# Reading a minibinder interface, swap by swap

The target is an ABM domain-containing protein from Aquimarina. Its binding site combines helices, loops and a stretch of strand, and the binder is an 86-residue helical miniprotein.

Target sequence: MNKLILVIMVNLLFNCTTKPDQNNSSMKTTPKVVEVVLFEAYPGYSKEDVKTALASLNDIVKLYHGFVERTTASNGDGKYVDIVYWNDMKSAKAAAEDLTKNQDAAAVFNIIKPESIQMYHFDAFNQFEE

Starting binder: MDWRAELFEMFARNFREALEELRNVDPSDEAKARQLVNFAKMYLGFMKSAVRESEGSPDFEEMKEEYQRFIREFEEALEEFERRQQ

Predicted structure:
Amino acid sequence: MNKLILVIMVNLLFNCTTKPDQNNSSMKTTPKVVEVVLFEAYPGYSKEDVKTALASLNDIVKLYHGFVERTTASNGDGKYVDIVYWNDMKSAKAAAEDLTKNQDAAAVFNIIKPESIQMYHFDAFNQFEE
Amino acid sequence: MDWRAELFEMFARNFREALEELRNVDPSDEAKARQLVNFAKMYLGFMKSAVRESEGSPDFEEMKEEYQRFIREFEEALEEFERRQQ
Repeated sequence: MNKLILVIMVNLLFNCTTKPDQNNSSMKTTPKVVEVVLFEAYPGYSKEDVKTALASLNDIVKLYHGFVERTTASNGDGKYVDIVYWNDMKSAKAAAEDLTKNQDAAAVFNIIKPESIQMYHFDAFNQFEE
Repeated sequence: MDWRAELFEMFARNFREALEELRNVDPSDEAKARQLVNFAKMYLGFMKSAVRESEGSPDFEEMKEEYQRFIREFEEALEEFERRQQ
């Protein structure tokens, strides 16, 4: 009669091993390299023309090996950022070499003030989305 | 090899190639000449950026001096070319 009560209590003591695990997403969604390019556009180009030209690179950049994601942004005052997420530094370097020689990207490179260029590469260690 | 040094040297090769193409461009193709000058200036921009980024590198002192010398030589070569176009 009272023997079944003891069995239930023992089973509850092992629930400390149950832990929600979300690390699958972090391994797949965390690129190893974040490439950041800051630059200014020449004043003769409209904001809309600059945005259109930068967005046109999506069709080229997305085809490079190791490409993960790209985001371009503006401060509204002639300063721009182009952020690209790569699987590794080797992929980022190979893409930079090809893109900066690519004639289909020439119109975009005419827009950028060369002296304004700041290019950085970071090791990614965290990416959070809700 | 430091990947920052690899980036610099890659853009340096691209600059030398652009300058060589400029020497061979058809004189009547002014649009191509302007494009190549703009590419050369972009490569210099990336090289200068690579030097700034390398300030945290273990090889910073040695890499900084050598690469700054290359940048000066490349700037002089491009300026000389542009003067001849006047």

Every structure and every verdict on binding here comes from prediction, not measurement. Each round makes its swaps in the reference, the best binder so far. At the outset, the binder's first helix lies along the target from M89 to K101, while its second runs past target A106 and F109 to the strand ending near H121.

## Round 1

Binder L7 rests against target M89 and K93, and binder F39 against target A106 and F109. What happens with L7Y and F39R?

The prediction is about level, so the starting design remains the reference. Y7 adds contacts with target M119 and H121 and forms hydrogen bonds, while R39 only grazes the target. A gain at one position may offset a loss at the other.

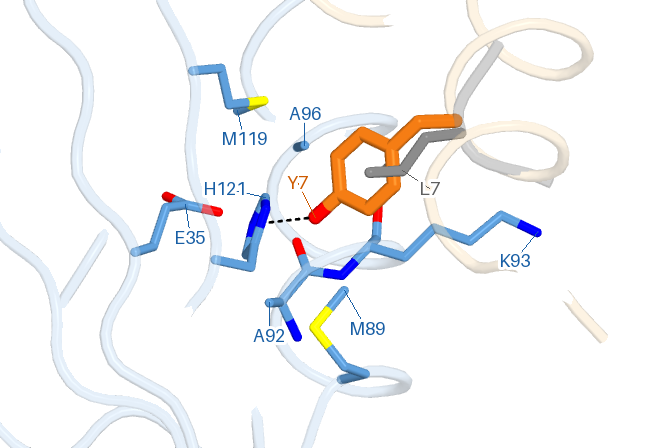
L7Y near target M89, K93, M119 and H121, with the old side chain gray, the new one orange and target residues blue. Throughout, dashed lines are the polar contacts of just the one model drawn; the discussion ignores those that don't recur across predictions.

## Round 2

Binder S49 touches target I117 and Q118 and hydrogen-bonds to the M119 backbone. Binder E53 meets target Y120 and the H121 backbone. How do S49T and E53W fare?

The pair scores below the reference. T49 keeps the backbone bond, whereas W53 gives up its own and lies against target Y120 and F122. Added bulk may suit this strand poorly, though either swap could be responsible.

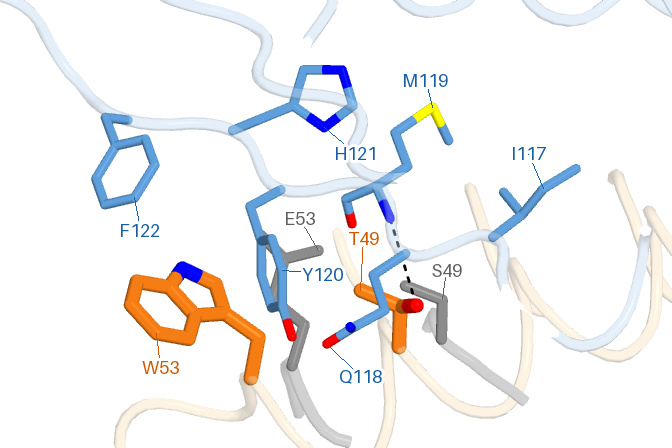
S49T and E53W beside target Q118, M119, Y120 and F122.

## Round 3

Binder N14 touches target K101, and binder E75, on the third helix, has no lasting target contact. What do N14L and E75Q do?

This design comes out ahead in the prediction and becomes the reference, carrying both swaps. L14 lies against target E97, although binder E17 loses its salt bridge to target K101. Leucine may suit the nonpolar stems of these charged side chains. Q75 makes no steady contact, but its removal of a negative charge could also matter.

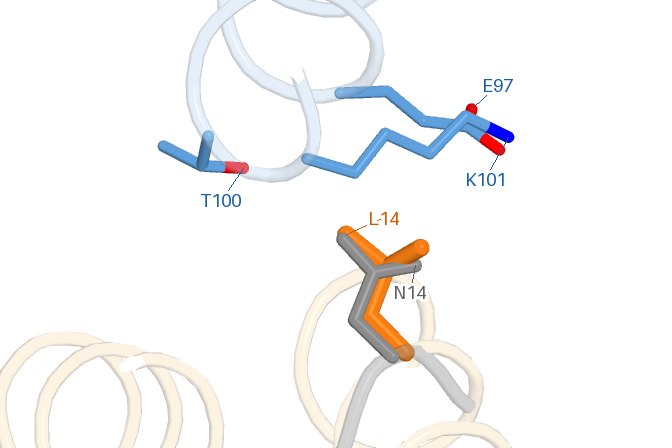
N14L beside target E97, T100 and K101.

## Round 4

Binder M42 contacts target F109, while binder G45 just brushes target P114 and I117. Where do M42F and G45K leave the design?

Predicted binding is much weaker. F42 reaches target F109, I112, P114 and I117, and K45 meets E115 and I117, but binder Y43 loses its bond to the target T100 backbone. Two larger side chains may crowd this patch despite the added contacts.

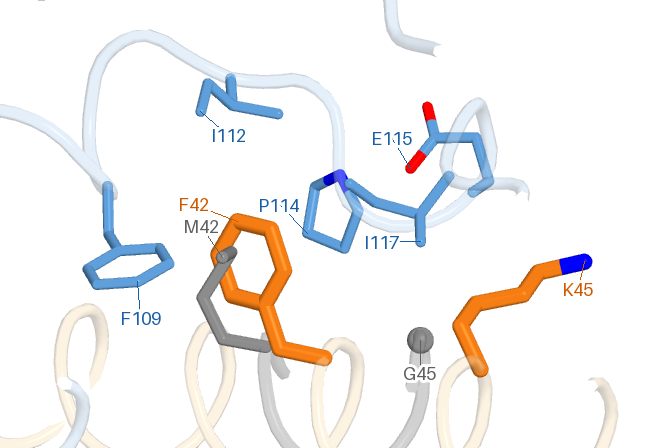
M42F and G45K with target F109, I112, P114, E115 and I117.

## Round 5

Binder W3 leans on target M89, and binder S49 bonds to the target M119 backbone. What follows from W3V and S49Y?

The design falls far behind in the prediction, and the binder shifts position. V3 still touches target M89, while Y49 trades the backbone bond for one to Y120. The ring may be too large so near the strand, and valine may cover too little of M89.

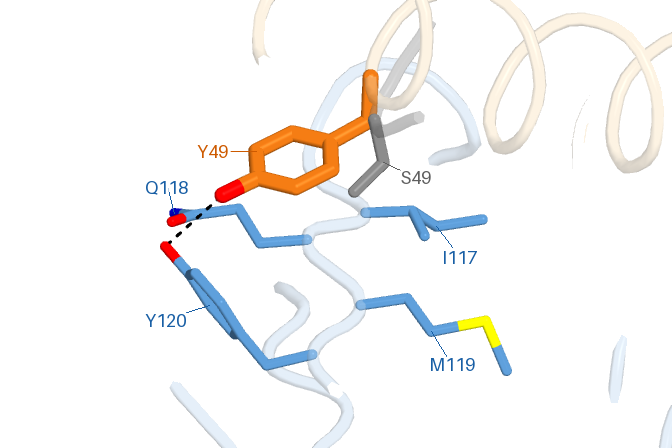
S49Y against target I117, Q118, M119 and Y120.

## Round 6

Binder R4 has no steady partner on the target, and binder G45 only skims target P114 and I117. How does the design respond to R4Q and G45S?

Predicted binding is stronger, and both swaps enter the reference. S45 hydrogen-bonds to the target P114 backbone and touches I117, while Q4 stays out of contact. Serine plausibly fills a small gap and satisfies a backbone carbonyl, though its effect is not isolated.

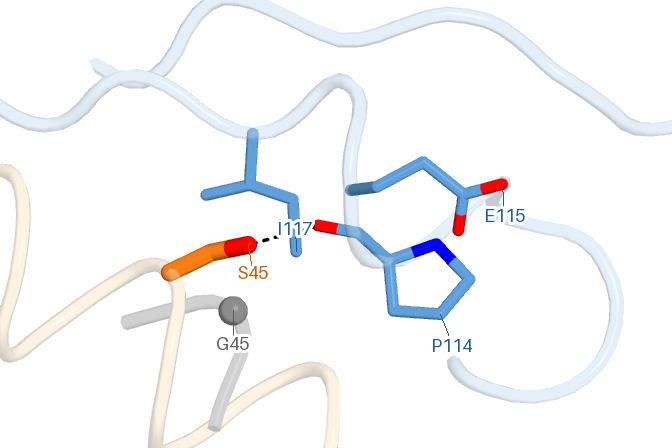
G45S near target P114, E115 and I117.

## Round 7

Binder N38 makes only glancing contact with target Y42, N110 and P114, and binder K41 touches target P114. What comes of N38H and K41T?

The result scores above the reference and replaces it. H38 hydrogen-bonds to the backbone of target F109 and I112 and rests against N110 and P114, while T41 touches P114 and E115. Binder Q35 gains a bond to target N110, and binder E53 regains one to the H121 backbone. A compact polar ring seems well matched to the exposed backbone where this target helix ends.

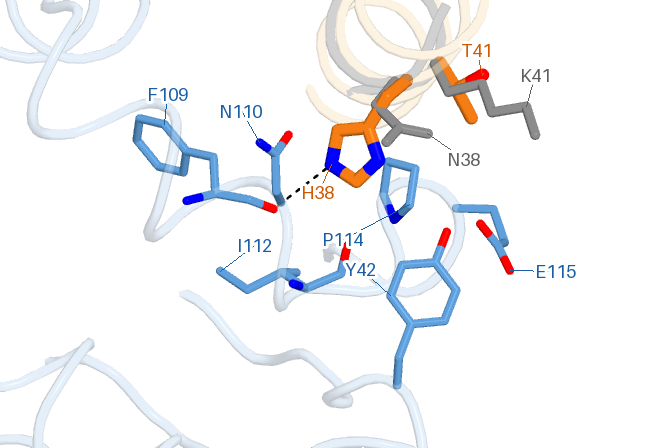
N38H and K41T with target F109, N110, I112, P114 and E115.

## Round 8

Binder F11 sits against target M119, and binder E53 contacts target Y120 and the H121 backbone. What is the effect of F11E and E53K?

The design scores far below the reference, in a shifted pose. E11 has no steady target contact, and K53 keeps Y120 but loses the backbone bond. Replacing a hydrophobic ring with a charge probably costs packing, and the charge reversal at 53 may add to the damage.

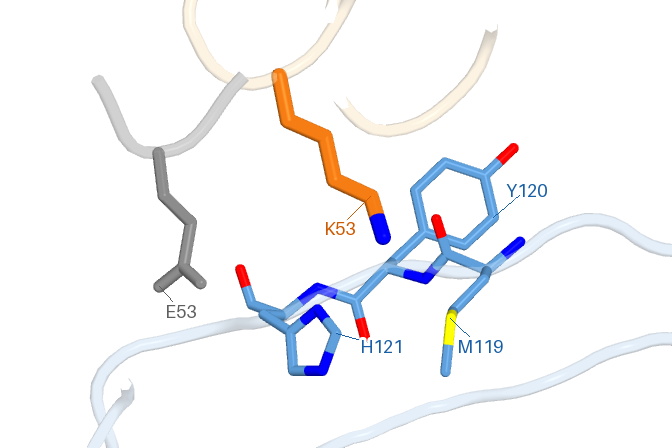
E53K near target M119, Y120 and H121, with the old binder overlaid on the new pose.

## Round 9

Binder H38 bonds to the backbone of target F109 and I112, and binder F46 covers target I117 and M119. How do H38Y and F46W compare?

They come out far behind in the prediction. Y38 keeps both backbone bonds and W46 adds target T100, yet the binder moves, and its F39 leaves target A106. The larger rings may keep the helix from seating as before, even with those bonds intact.

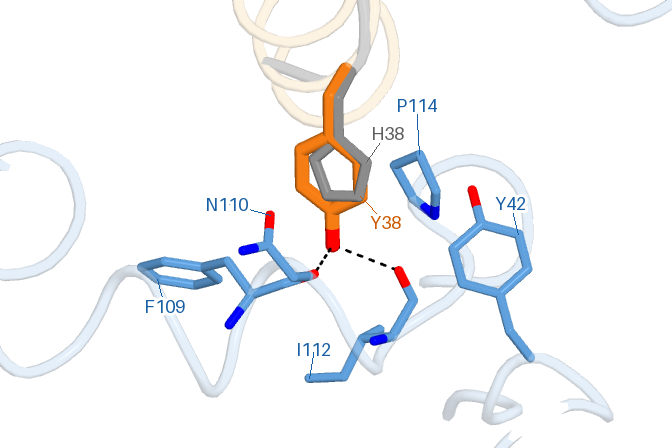
H38Y among target F109, N110, I112 and P114, with the old binder overlaid on the new pose.

## Round 10

Binder M10 touches target K93 and E97, and binder L14 now touches target E97 and K101. What happens with M10Y and L14Y?

Predicted binding is weaker. Y10 bonds to the target E97 backbone and Y14 keeps only K101. The pose shifts, and binder R13 loses its salt bridge to target E97. Two rigid rings may fit this helix face less well than aliphatic chains do.

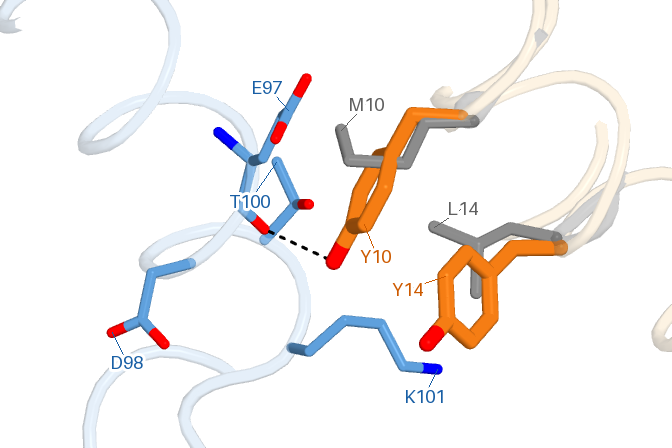
M10Y and L14Y beside target E97, T100 and K101, with the old binder overlaid on the new pose.

## Round 11

Binder L7 contacts target M89 and K93, while binder H38 bonds to the target backbone at F109 and I112. How do L7I and H38F fare?

This pair scores below the reference, and the binder moves. I7 keeps leucine's partners. F38 lies against target F109, N110 and P114, but its ring cannot form histidine's hydrogen bonds, which is a plausible part of the cost.

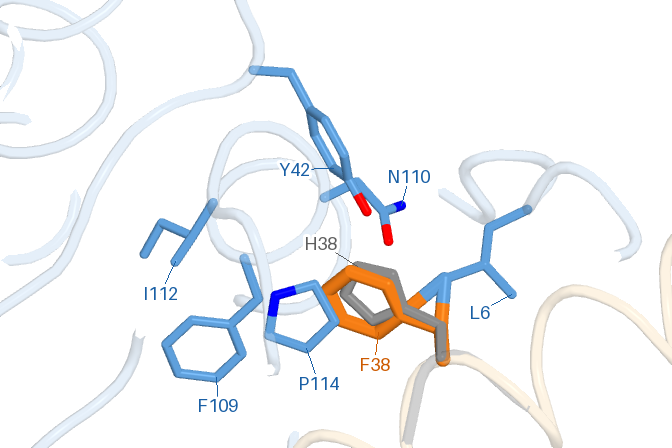
H38F near target F109, N110, I112 and P114, with the old binder overlaid on the new pose.

## Round 12

Binder S45 bonds to the target P114 backbone and touches I117. Binder E53 meets target Y120 and bonds to the H121 backbone. What do S45P and E53Y bring?

Predicted binding is far weaker. P45 keeps target I117 and Y53 keeps Y120, but both backbone bonds vanish. In the shifted pose, binder H38 also loses its bond to target I112. Proline in mid-helix may distort the segment that carries these contacts.

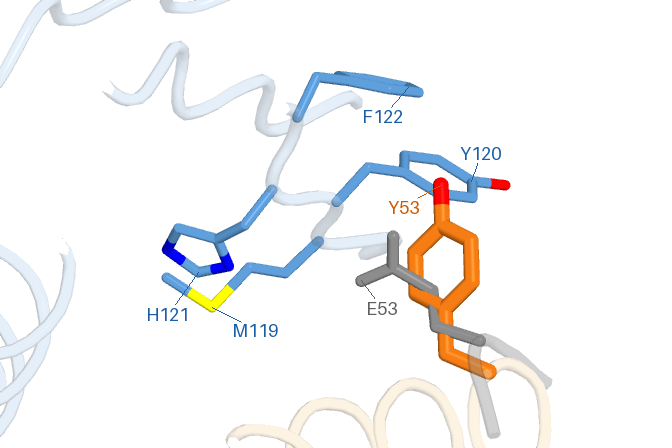
E53Y beside target M119, Y120, H121 and F122.

## Round 13

Binder F11 touches target M119, and binder E53 touches target Y120 and the H121 backbone. Where do F11W and E53N land?

The design scores about even with the reference, which stays. W11 reaches target A96, T100 and M119, and N53 bonds to the M119 backbone. The pose shifts, and the target's N-terminal segment makes new contacts, complicating the comparison. Still, position 11 seems to accept a larger aromatic, and glutamate at 53 looks replaceable in this pairing.

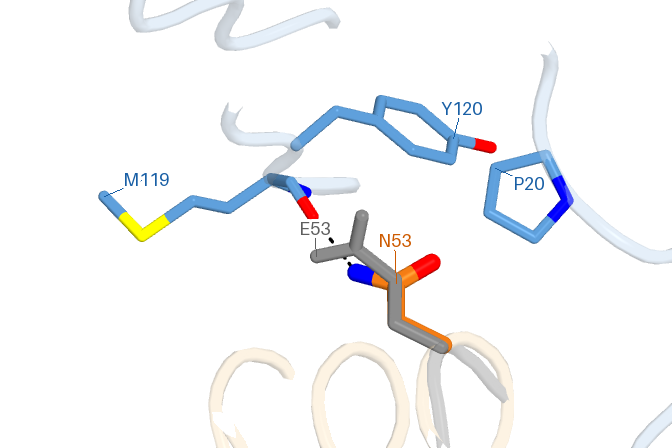
E53N near target M119 and Y120, with the old binder overlaid on the new pose.

## Round 14

Binder E6 forms a salt bridge with target K93, and binder L7 rests on target M89 and K93. What results from E6P and L7R?

The design comes out behind in the prediction, with its pose altered. P6 touches target K93 without the salt bridge, and R7 contacts M89 and H121. Losing a negative charge and adding a positive one near that lysine may be unfavorable, and proline may unsettle the helix.

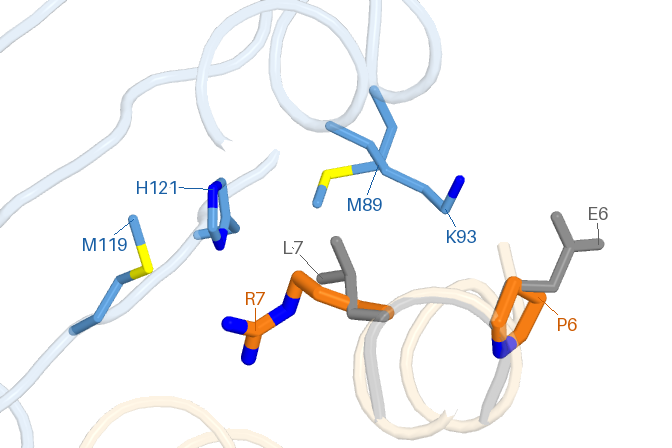
E6P and L7R with target M89, K93 and H121, with the old binder overlaid on the new pose.

## Round 15

Binder H38 bonds to the backbone of target F109 and I112, and binder S45 to that of target P114. What happens when H38N and S45G restore the starting residues?

The design scores far below the reference, and the binder shifts. N38 bonds to target N110 instead, and G45 hardly reaches P114 or I117. Since Q4 and T41 remain, the drop suggests that H38, S45 or both contribute to the earlier gains.

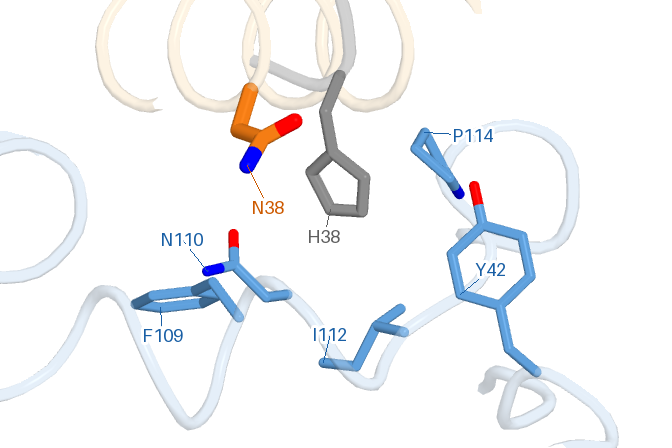
H38N among target F109, N110, I112 and P114.

## Round 16

Binder W3 contacts target M89, and binder Y43 contacts target T100. How do W3F and Y43H compare?

Predicted binding is essentially unchanged, and the reference stays. F3 touches target M89 and H121, and H43 keeps T100. Smaller aromatic rings appear adequate here, even though a few contacts elsewhere disappear.

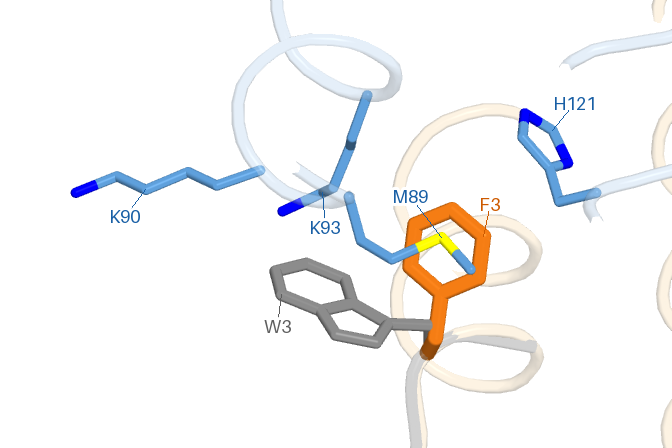
W3F near target M89, K93 and H121.

## What this target wants from a binder

The best design is the reference from round 7, carrying R4Q, N14L, N38H, K41T, G45S and E75Q. It scores far above the start, with a confidently predicted interface.

Final binder: MDWQAELFEMFARLFREALEELRNVDPSDEAKARQLVHFATMYLSFMKSAVRESEGSPDFEEMKEEYQRFIREFQEALEEFERRQQ

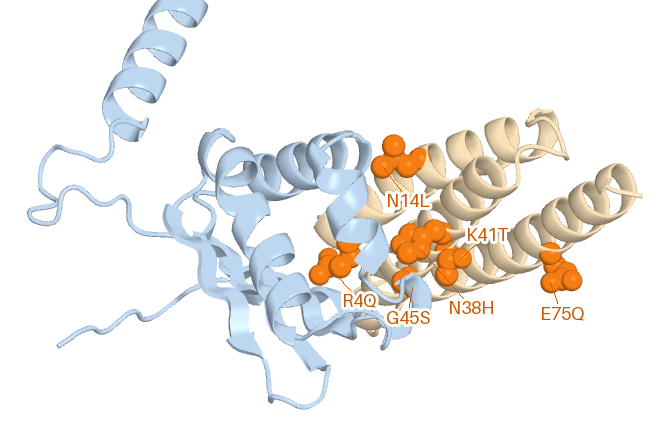
The final complex, with the target pale blue, the binder pale orange and side chains that differ from the start as orange spheres.

Because the swaps came in pairs, preferences at single positions are inferences. On the binder's second helix, the predictions favor modestly sized polar side chains that reach the target backbone: H38 for F109 and I112, S45 for P114, and S49 for M119. Binder E53 bonds to the target H121 backbone, though asparagine is tolerated alongside W11. Among these, binder F39, M42 and F46 supply hydrophobic cover for target A106, F109, I117 and M119.

On the first helix, the predictions favor aromatics at binder positions 3 and 11, facing target M89 and M119, and aliphatic chains at 10 and 14. Binder E6 and R13 complement the charges of target K93 and E97.

The predictions argue against larger rings at binder positions 38, 42, 46 and 49, a negative charge at 11, lysine or bulky aromatics at 53, and proline in the contacting helices. Extra contacts alone do not reliably improve predicted binding, and close fit with well-placed backbone hydrogen bonds appears to count for more.